# Designing a minibinder against RsfS

The binder covers a mixed surface on the ribosomal silencing factor RsfS from Deferribacterales: several strands, a serine-bearing loop, and a helical stretch rich in aromatic and aliphatic side chains. It is a helical protein of 93 residues. All structures and binding outcomes here are computed, and none has been tested by experiment.

Target sequence: MAEDTLLKDIVQFLDDKKAEHIEIYKIAEKSSLADYLVIATANSNTHANSLADFILHELKGKKIEPQGLDGYRVSKWICIDFGYILLNIMCEDERNYYNLESIWGGCTKIDASQFIEAPQKQN

Starting binder: PSMMEQLEAIDFDKDSERALELAERIVELFDEFEAALGDEEESEEIYEELAEVAEEFLDLMGIDYPDLFGPIGKLVVAMVKFQLKYLIEEYNQ

The predicted pose of the binder on its target:
């Protein structure tokens, strides 16, 4: 039913652990590096590493292991490579410096809120 | 300024001939890297050269970059490649 269970799980885990500004780009038409680029903001190095730890632990319980892990415990930018999904957890000033969104903005952006249970909002 | 802002500001008329040579090489190697992605050994060998050329280019241009040998590096080099391809096409019009 859901189009992508792994993508949903990752986005939900990020939201559960208070990652901010979660964005998803469908980059397959522009690059062969992945199908999806997920970007989220952490408020500190400690928070970024905690997000990575949580997500890796939960997915390992589902028999899902990453193909690669970069920046963990040594950088303000952590990238977890799940093959067709590249998950990026970045501290704010690192995210602003690289501004990955400016390059991928021509790609289809998927609304992250569709994967998150949120309170109903009124106008 | 952001990395993309610095890349956008590159003017090959005002830079050394070396800058354009490296930029063209980055675009060539990235295309070869993507074409080789079905072969891990071949694609990684190509990427190693690509990352070295990208380091030289970014050092020459004075643009800060992360460690290019890993998934973060591949994303950064992709960013660099896409902007350089655009600039090279504009330069050659």
């Amino acid at each position: 039913m859901a189009e992508d269970t792994l993508l949903k799980d990752i986005v939900q885990f990020l939201d559960d652990k208070k990652a901010e500004h979660i964005e998803i780009y469908k980059i397959a038409e522009k690059s062969s590096l992945a199908d999806y680029l997920v970007i989220a903001t952490a408020n500190s190095n400690t928070h970024a590493n905690s997000l990575a730890d949580f997500i890796l632990h939960e997915l390992k319980g589902k028999k899902i292991e990453p193909q690669g892990l970069d920046g963990y415990r040594v950088s303000k930018w952590i990238c977890i490579d799940f093959g067709y999904i590249l998950l990026n957890i970045m501290c704010e000033d690192e995210r602003n410096y690289y501004n990955l969104e400016s390059i991928w903005g021509g790609c289809t952006k998927i609304d992250a809120s569709q994967f998150i249970e949120a309170p109903q909002k009124q106008n | 300024p952001s990395m993309m802002e610095q890349l956008e500001a590159i003017d090959f008329d005002k830079d050394s001939e070396r800058a354009l040579e490296l930029a063209e090489r980055i675009v060539e190697l990235f295309d070869e890297f993507e074409a080789a992605l079905g072969d891990e050994e071949e694609s990684e060998e190509i990427y190693e050269e690509l990352a070295e050329v990208a380091e030289e280019f970014l050092d020459l241009m004075g643009i800060d970059y992360p460690d290019l040998f890993g998934p973060i590096g591949k994303l950064v080099v992709a960013m660099v490649k896409f902007q350089l391809k655009y600039l090279i096409e504009e330069y050659n019009q």

Each round edits the parent sequence, the best binder so far. Edits carry forward only when they improve on it.

## Round 1

Q6->M and D64->E are predicted to be harmless, but bring no gain. Methionine trades Q6's hydrogen bond to target Y97 for packing, while E64 keeps its backbone hydrogen bond to that tyrosine and also rests against it. The exchanges apparently balance, and the parent sequence stands.

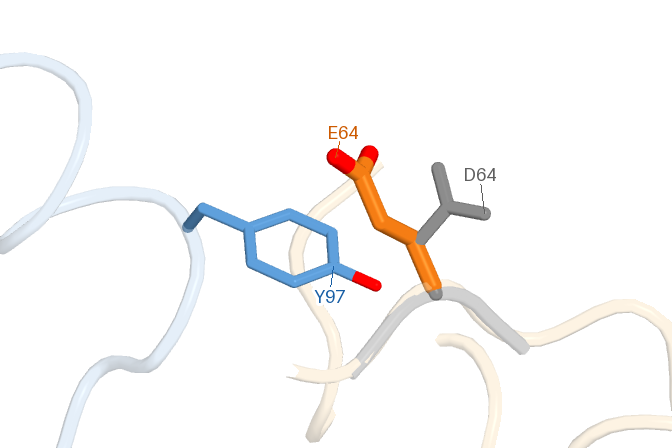
D64->E beside target Y97, with the old side chain gray, the new one orange and the target blue. The close-ups each come from a single predicted structure, whose polar contacts are dashed; only those that persist from model to model count as bonds in the text.

## Round 2

With I72->V and V76->I, both in helix 4, the binder is predicted to bind much more weakly. The shorter V72 still meets target D70 and W77 but loses target C79. I76 keeps valine's partners, target W77 and Y98. A gap at 72 or crowding at 76 could be responsible.

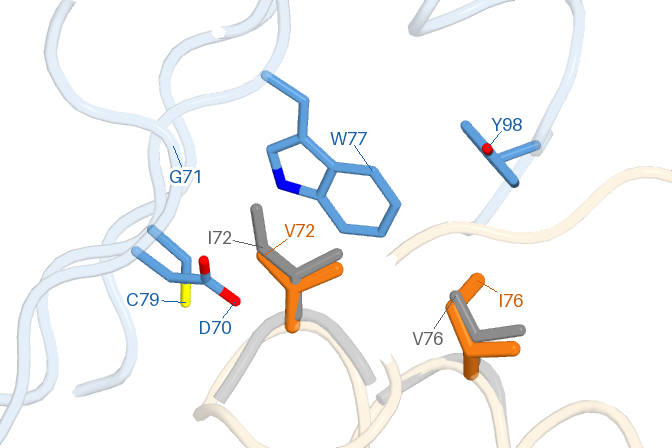
I72->V and V76->I among target D70, W77, C79 and Y98.

## Round 3

M4->L, I63->P and K74->E together are predicted to be very harmful. In the parent sequence, M4 lies against target I103, while I63 and K74 only graze target Y97 and L33, respectively. The variant cannot be placed reliably, so there are no new contacts to explain the loss.

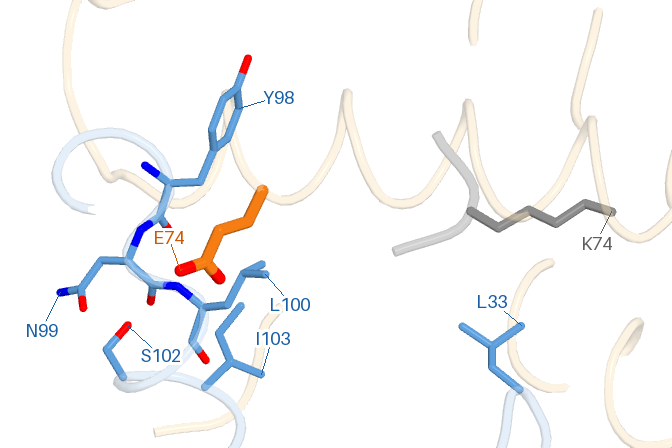
K74->E overlaid on the parent's pose, with target L33, Y98, L100 and I103.

## Round 4

Predicted binding is about unchanged by S2->G, E34->F and Y65->F, which are not kept. In helix 2, F34 replaces a hydrogen bond to the backbone of target S32 with packing along target S31, S32 and L33. G2 nearly loses target Y97, and position 65 still just brushes target Y98. Gains and losses may cancel.

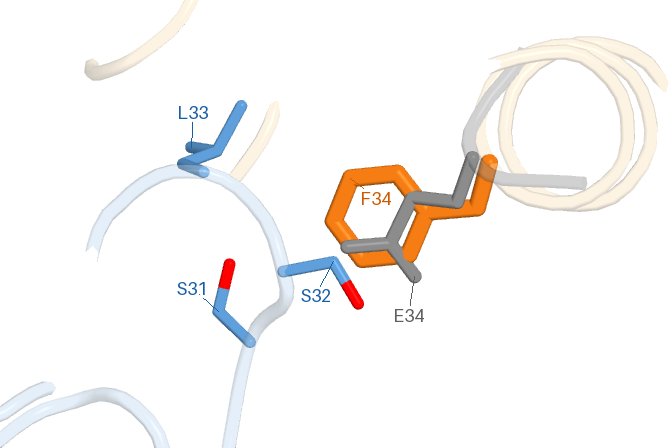
E34->F beside target S31, S32 and L33.

## Round 5

The variant with E52->G and M79->P is predicted to bind far more weakly. Position 52, in helix 3, has no lasting target contact either way. P79 retains methionine's contact with target I103 but loses target L100. Glycine and proline both tend to destabilize helices, so the fold may suffer too.

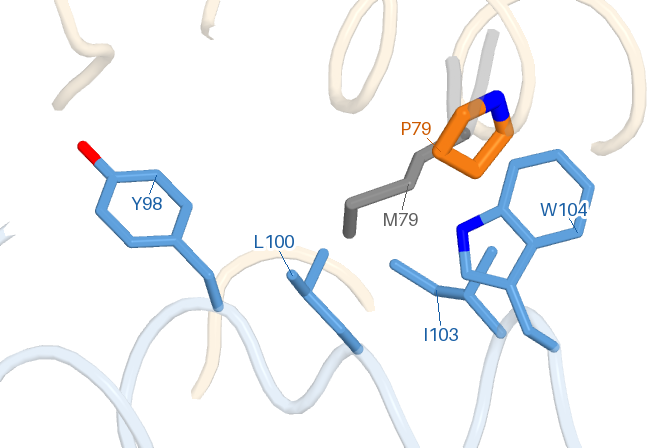
M79->P near target Y98, L100, I103 and W104.

## Round 6

Combining F33->I, P71->D and L75->K is predicted to be severely harmful, and no dependable complex emerges. In the parent sequence, F33 touches target L33, P71 sits against target D70, C79 and D81, and L75 meets target L37 and L86. An aspartate among acids and a lysine among leucines are both plausible liabilities.

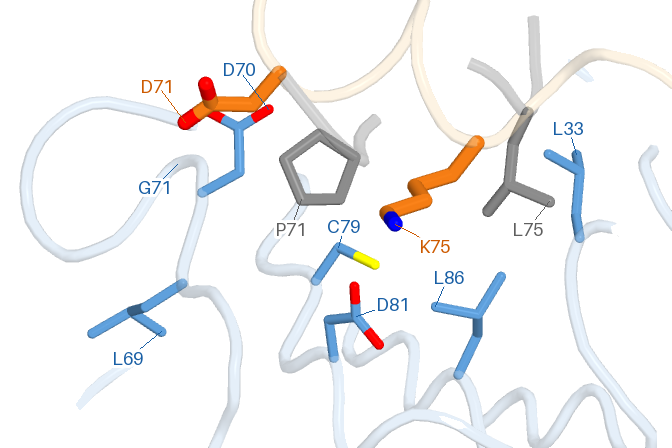
L75->K and P71->D overlaid on the parent's pose, with target D70, C79, D81 and L86.

## Round 7

I72->Y with A78->Q gives a design predicted to bind much more weakly. Y72 keeps isoleucine's partners. Where alanine scarcely reaches the target, Q78 hydrogen-bonds to target S31 and contacts target L33 and W104. These gains do not explain the decline, though the larger side chains may strain the fit of helix 4.

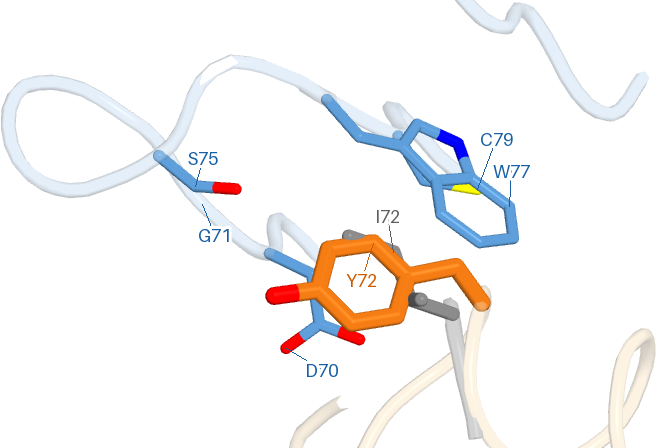
I72->Y with target D70, S75, W77 and C79.

## Round 8

D64->N, L75->F and A78->N are predicted to be strongly harmful as a set. N64 preserves the backbone bond to target Y97, F75 adds target W77, L100 and W104 to leucine's partners, and N78 gains a hydrogen bond to target S31. However, binder P71 loses target C79 and binder V76 loses target Y98, suggesting that added bulk unseats neighboring residues.

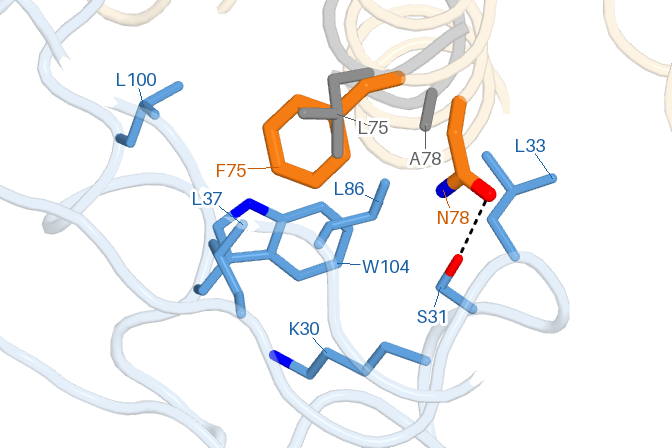
L75->F and A78->N among target S31, L33, L37, L86, L100 and W104.

## Round 9

After S2->A, G70->S and F82->Y, the binder is predicted to bind far more weakly. A2 stays against target Y97. S70 gains a hydrogen bond to target D70, and Y82 gains one to the backbone of target K30, while binder P71 loses target C79. The new bonds may not repay the cost of stripping water from the hydroxyls.

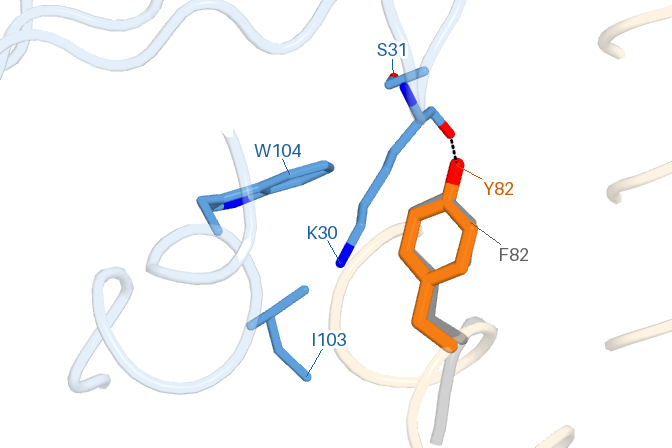
F82->Y beside target K30, S31, I103 and W104.

## Round 10

The combination of I63->R, I72->Y and M79->L is predicted to be very harmful. It alters a marginal contact with target Y97, the packing of position 72 against target W77 and C79, and that of 79 against target L100 and I103. Without a trustworthy placement for the variant, the cause stays unresolved.

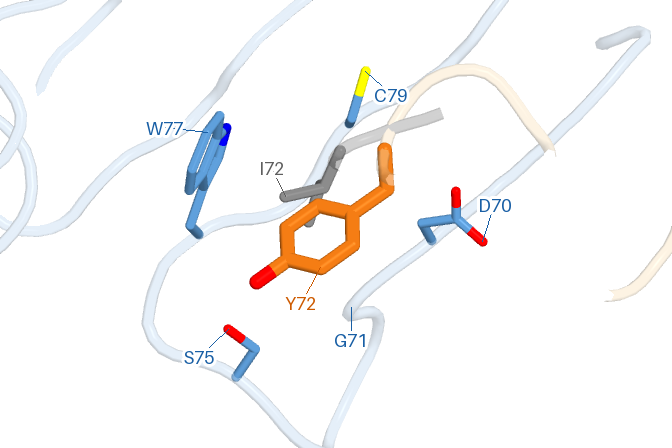
I72->Y near target D70, W77 and C79.

## Round 11

M4->I, P66->Y and L75->K are predicted to be severely harmful. The original residues meet target I103, target Y98, and target L37 and L86, respectively, but the variant's bound position is uncertain. Both designs carrying K75 share this result, consistent with a cost for burying charge, although neither isolates that edit.

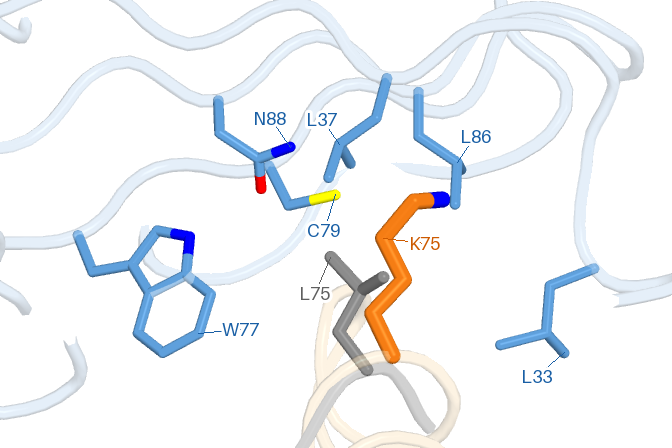
L75->K overlaid on the parent's pose, with target L37, W77, C79 and L86.

## Round 12

With F33->W and P66->E, the design is predicted to bind more weakly. W33 covers target L33 as phenylalanine does. In the loop, E66 stays against target Y98 and adds hydrogen bonds to it and to target S75, but brings negative charge close to target E94. Repulsion, or the loss of proline's rigidity, may outweigh those bonds.

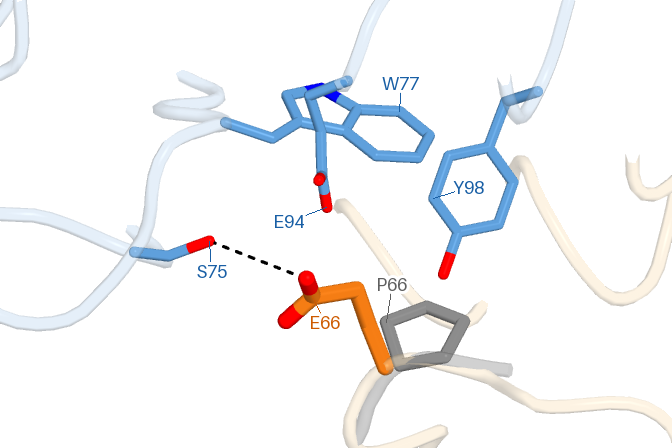
P66->E among target S75, W77, E94 and Y98.

## Round 13

I72->L and M79->T are predicted to be helpful, and both enter the parent sequence. L72 keeps isoleucine's contacts. T79, like methionine, touches target L100 and I103, but also hydrogen-bonds to target W104. Nearby, binder L75 exchanges target L86 for target L100. Threonine's methyl and hydroxyl plausibly suit a greasy patch that offers an indole NH, though the edits are not tested separately.

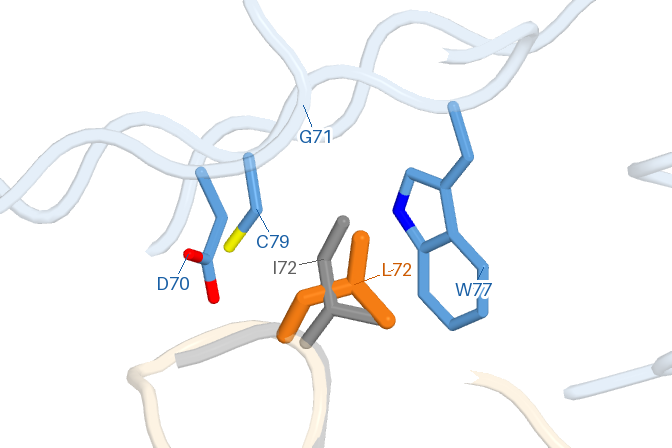
I72->L beside target D70, W77 and C79.

## Round 14

A binder carrying L72->Y and F82->A is predicted to bind much more weakly. Y72 retains leucine's partners. F82 spans target K30, S31, I103 and W104, whereas alanine only skims I103, and binder T79 also loses target L100. Lost aromatic packing is a likely contributor, but every design with Y72 fares poorly too.

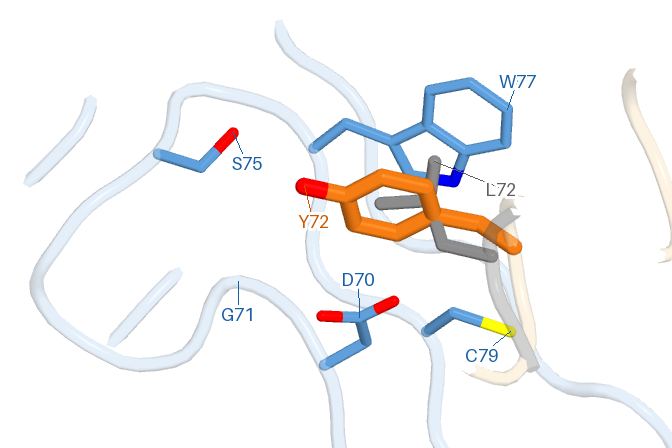
L72->Y with target D70, S75, W77 and C79.

## Round 15

With D64->R, P71->S and L72->I, the binder is predicted to bind more tightly, and all three edits are kept. R64 preserves the backbone bond to target Y97 and adds a salt bridge with target E94. S71 gives up proline's packing against target G68, D70 and D81 for a backbone hydrogen bond to D70 and contact with target C79. I72 keeps leucine's partners. Complementary charge and a backbone NH, which proline lacks, may both contribute.

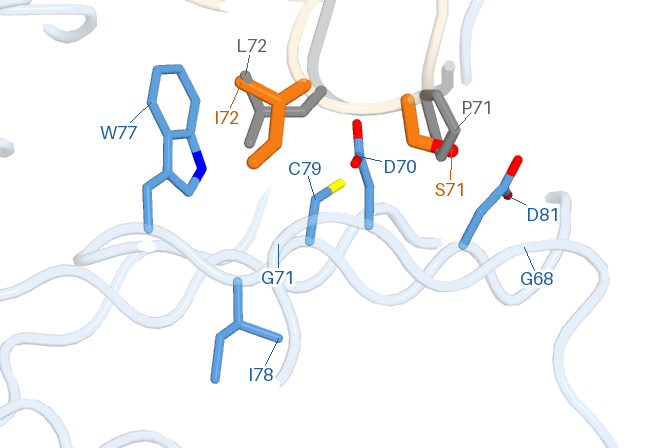
L72->I and P71->S among target G68, D70, W77, C79 and D81.

## Round 16

P1->S, F30->Y and L37->M are predicted to be harmless without improving the parent sequence. Position 1 still hardly reaches target Y97. In helix 2, Y30 gains a hydrogen bond to target S31, and M37 adds target L33 to leucine's contact with target S32. As in round 4, extra contact with this loop brings no evident benefit.

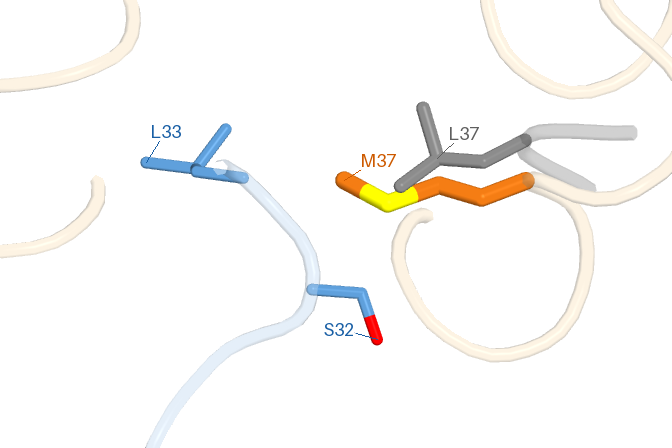
Binder L37->M beside target S32 and L33.

## Round 17

Together, L75->F and V76->T are predicted to be very harmful. F75 keeps target L37, L100 and W104 and adds target L86. T76, shaped like valine but more polar, loses target Y98 and nearly all contact with target W77. Either excess bulk at 75 or lost nonpolar packing at 76 could account for the drop.

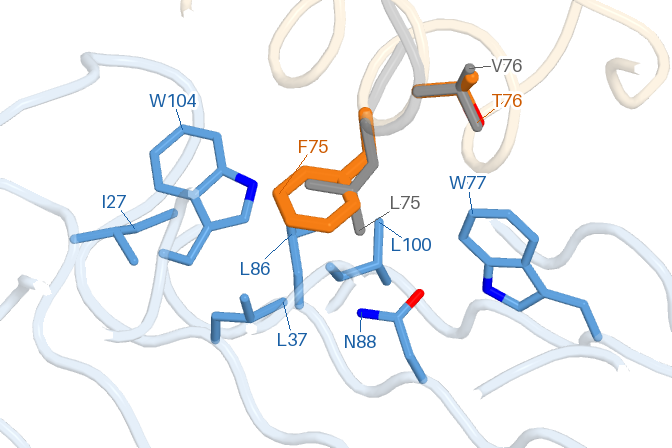
L75->F and V76->T among target L37, W77, L86, L100 and W104.

## What RsfS wants from a binder

The best design comes from round 15 and is predicted to bind far more tightly than the start. Its net edits are D64->R, P71->S and M79->T, with position 72 back at isoleucine.

Final binder: PSMMEQLEAIDFDKDSERALELAERIVELFDEFEAALGDEEESEEIYEELAEVAEEFLDLMGIRYPDLFGSIGKLVVATVKFQLKYLIEEYNQ

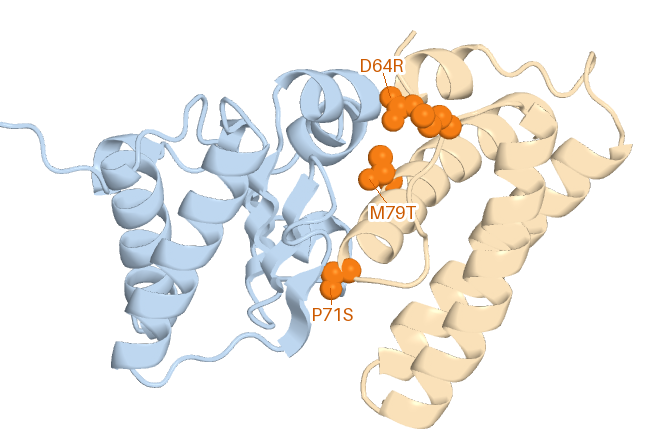
The final complex, with the target pale blue, the binder pale orange and side chains that differ from the start as orange spheres.

The predictions favor an interface built on binder helix 4, although edits always come in groups, so each preference is an inference. Isoleucine or leucine suits position 72, against target W77 and C79. Leucine suits 75, against target L37, L100 and W104, and valine suits 76, against target W77 and Y98. Phenylalanine at 82 covers target I103 and W104.

Around this core, the predictions favor well-placed polar groups: threonine at 79 for target W104, serine with its backbone NH at 71 for target D70, and arginine at 64 for target E94. Binder M3 and P66 rest on target Y98, while helix 2 tolerates several changes beside the target's serine loop.

They disfavor designs with larger side chains at 75 or 78, tyrosine at 72, charge at 75, acids at 66 or 71, or proline within helix 4. Added contacts alone are a poor guide, and the favored designs gain polar interactions while keeping the nonpolar core closely fitted.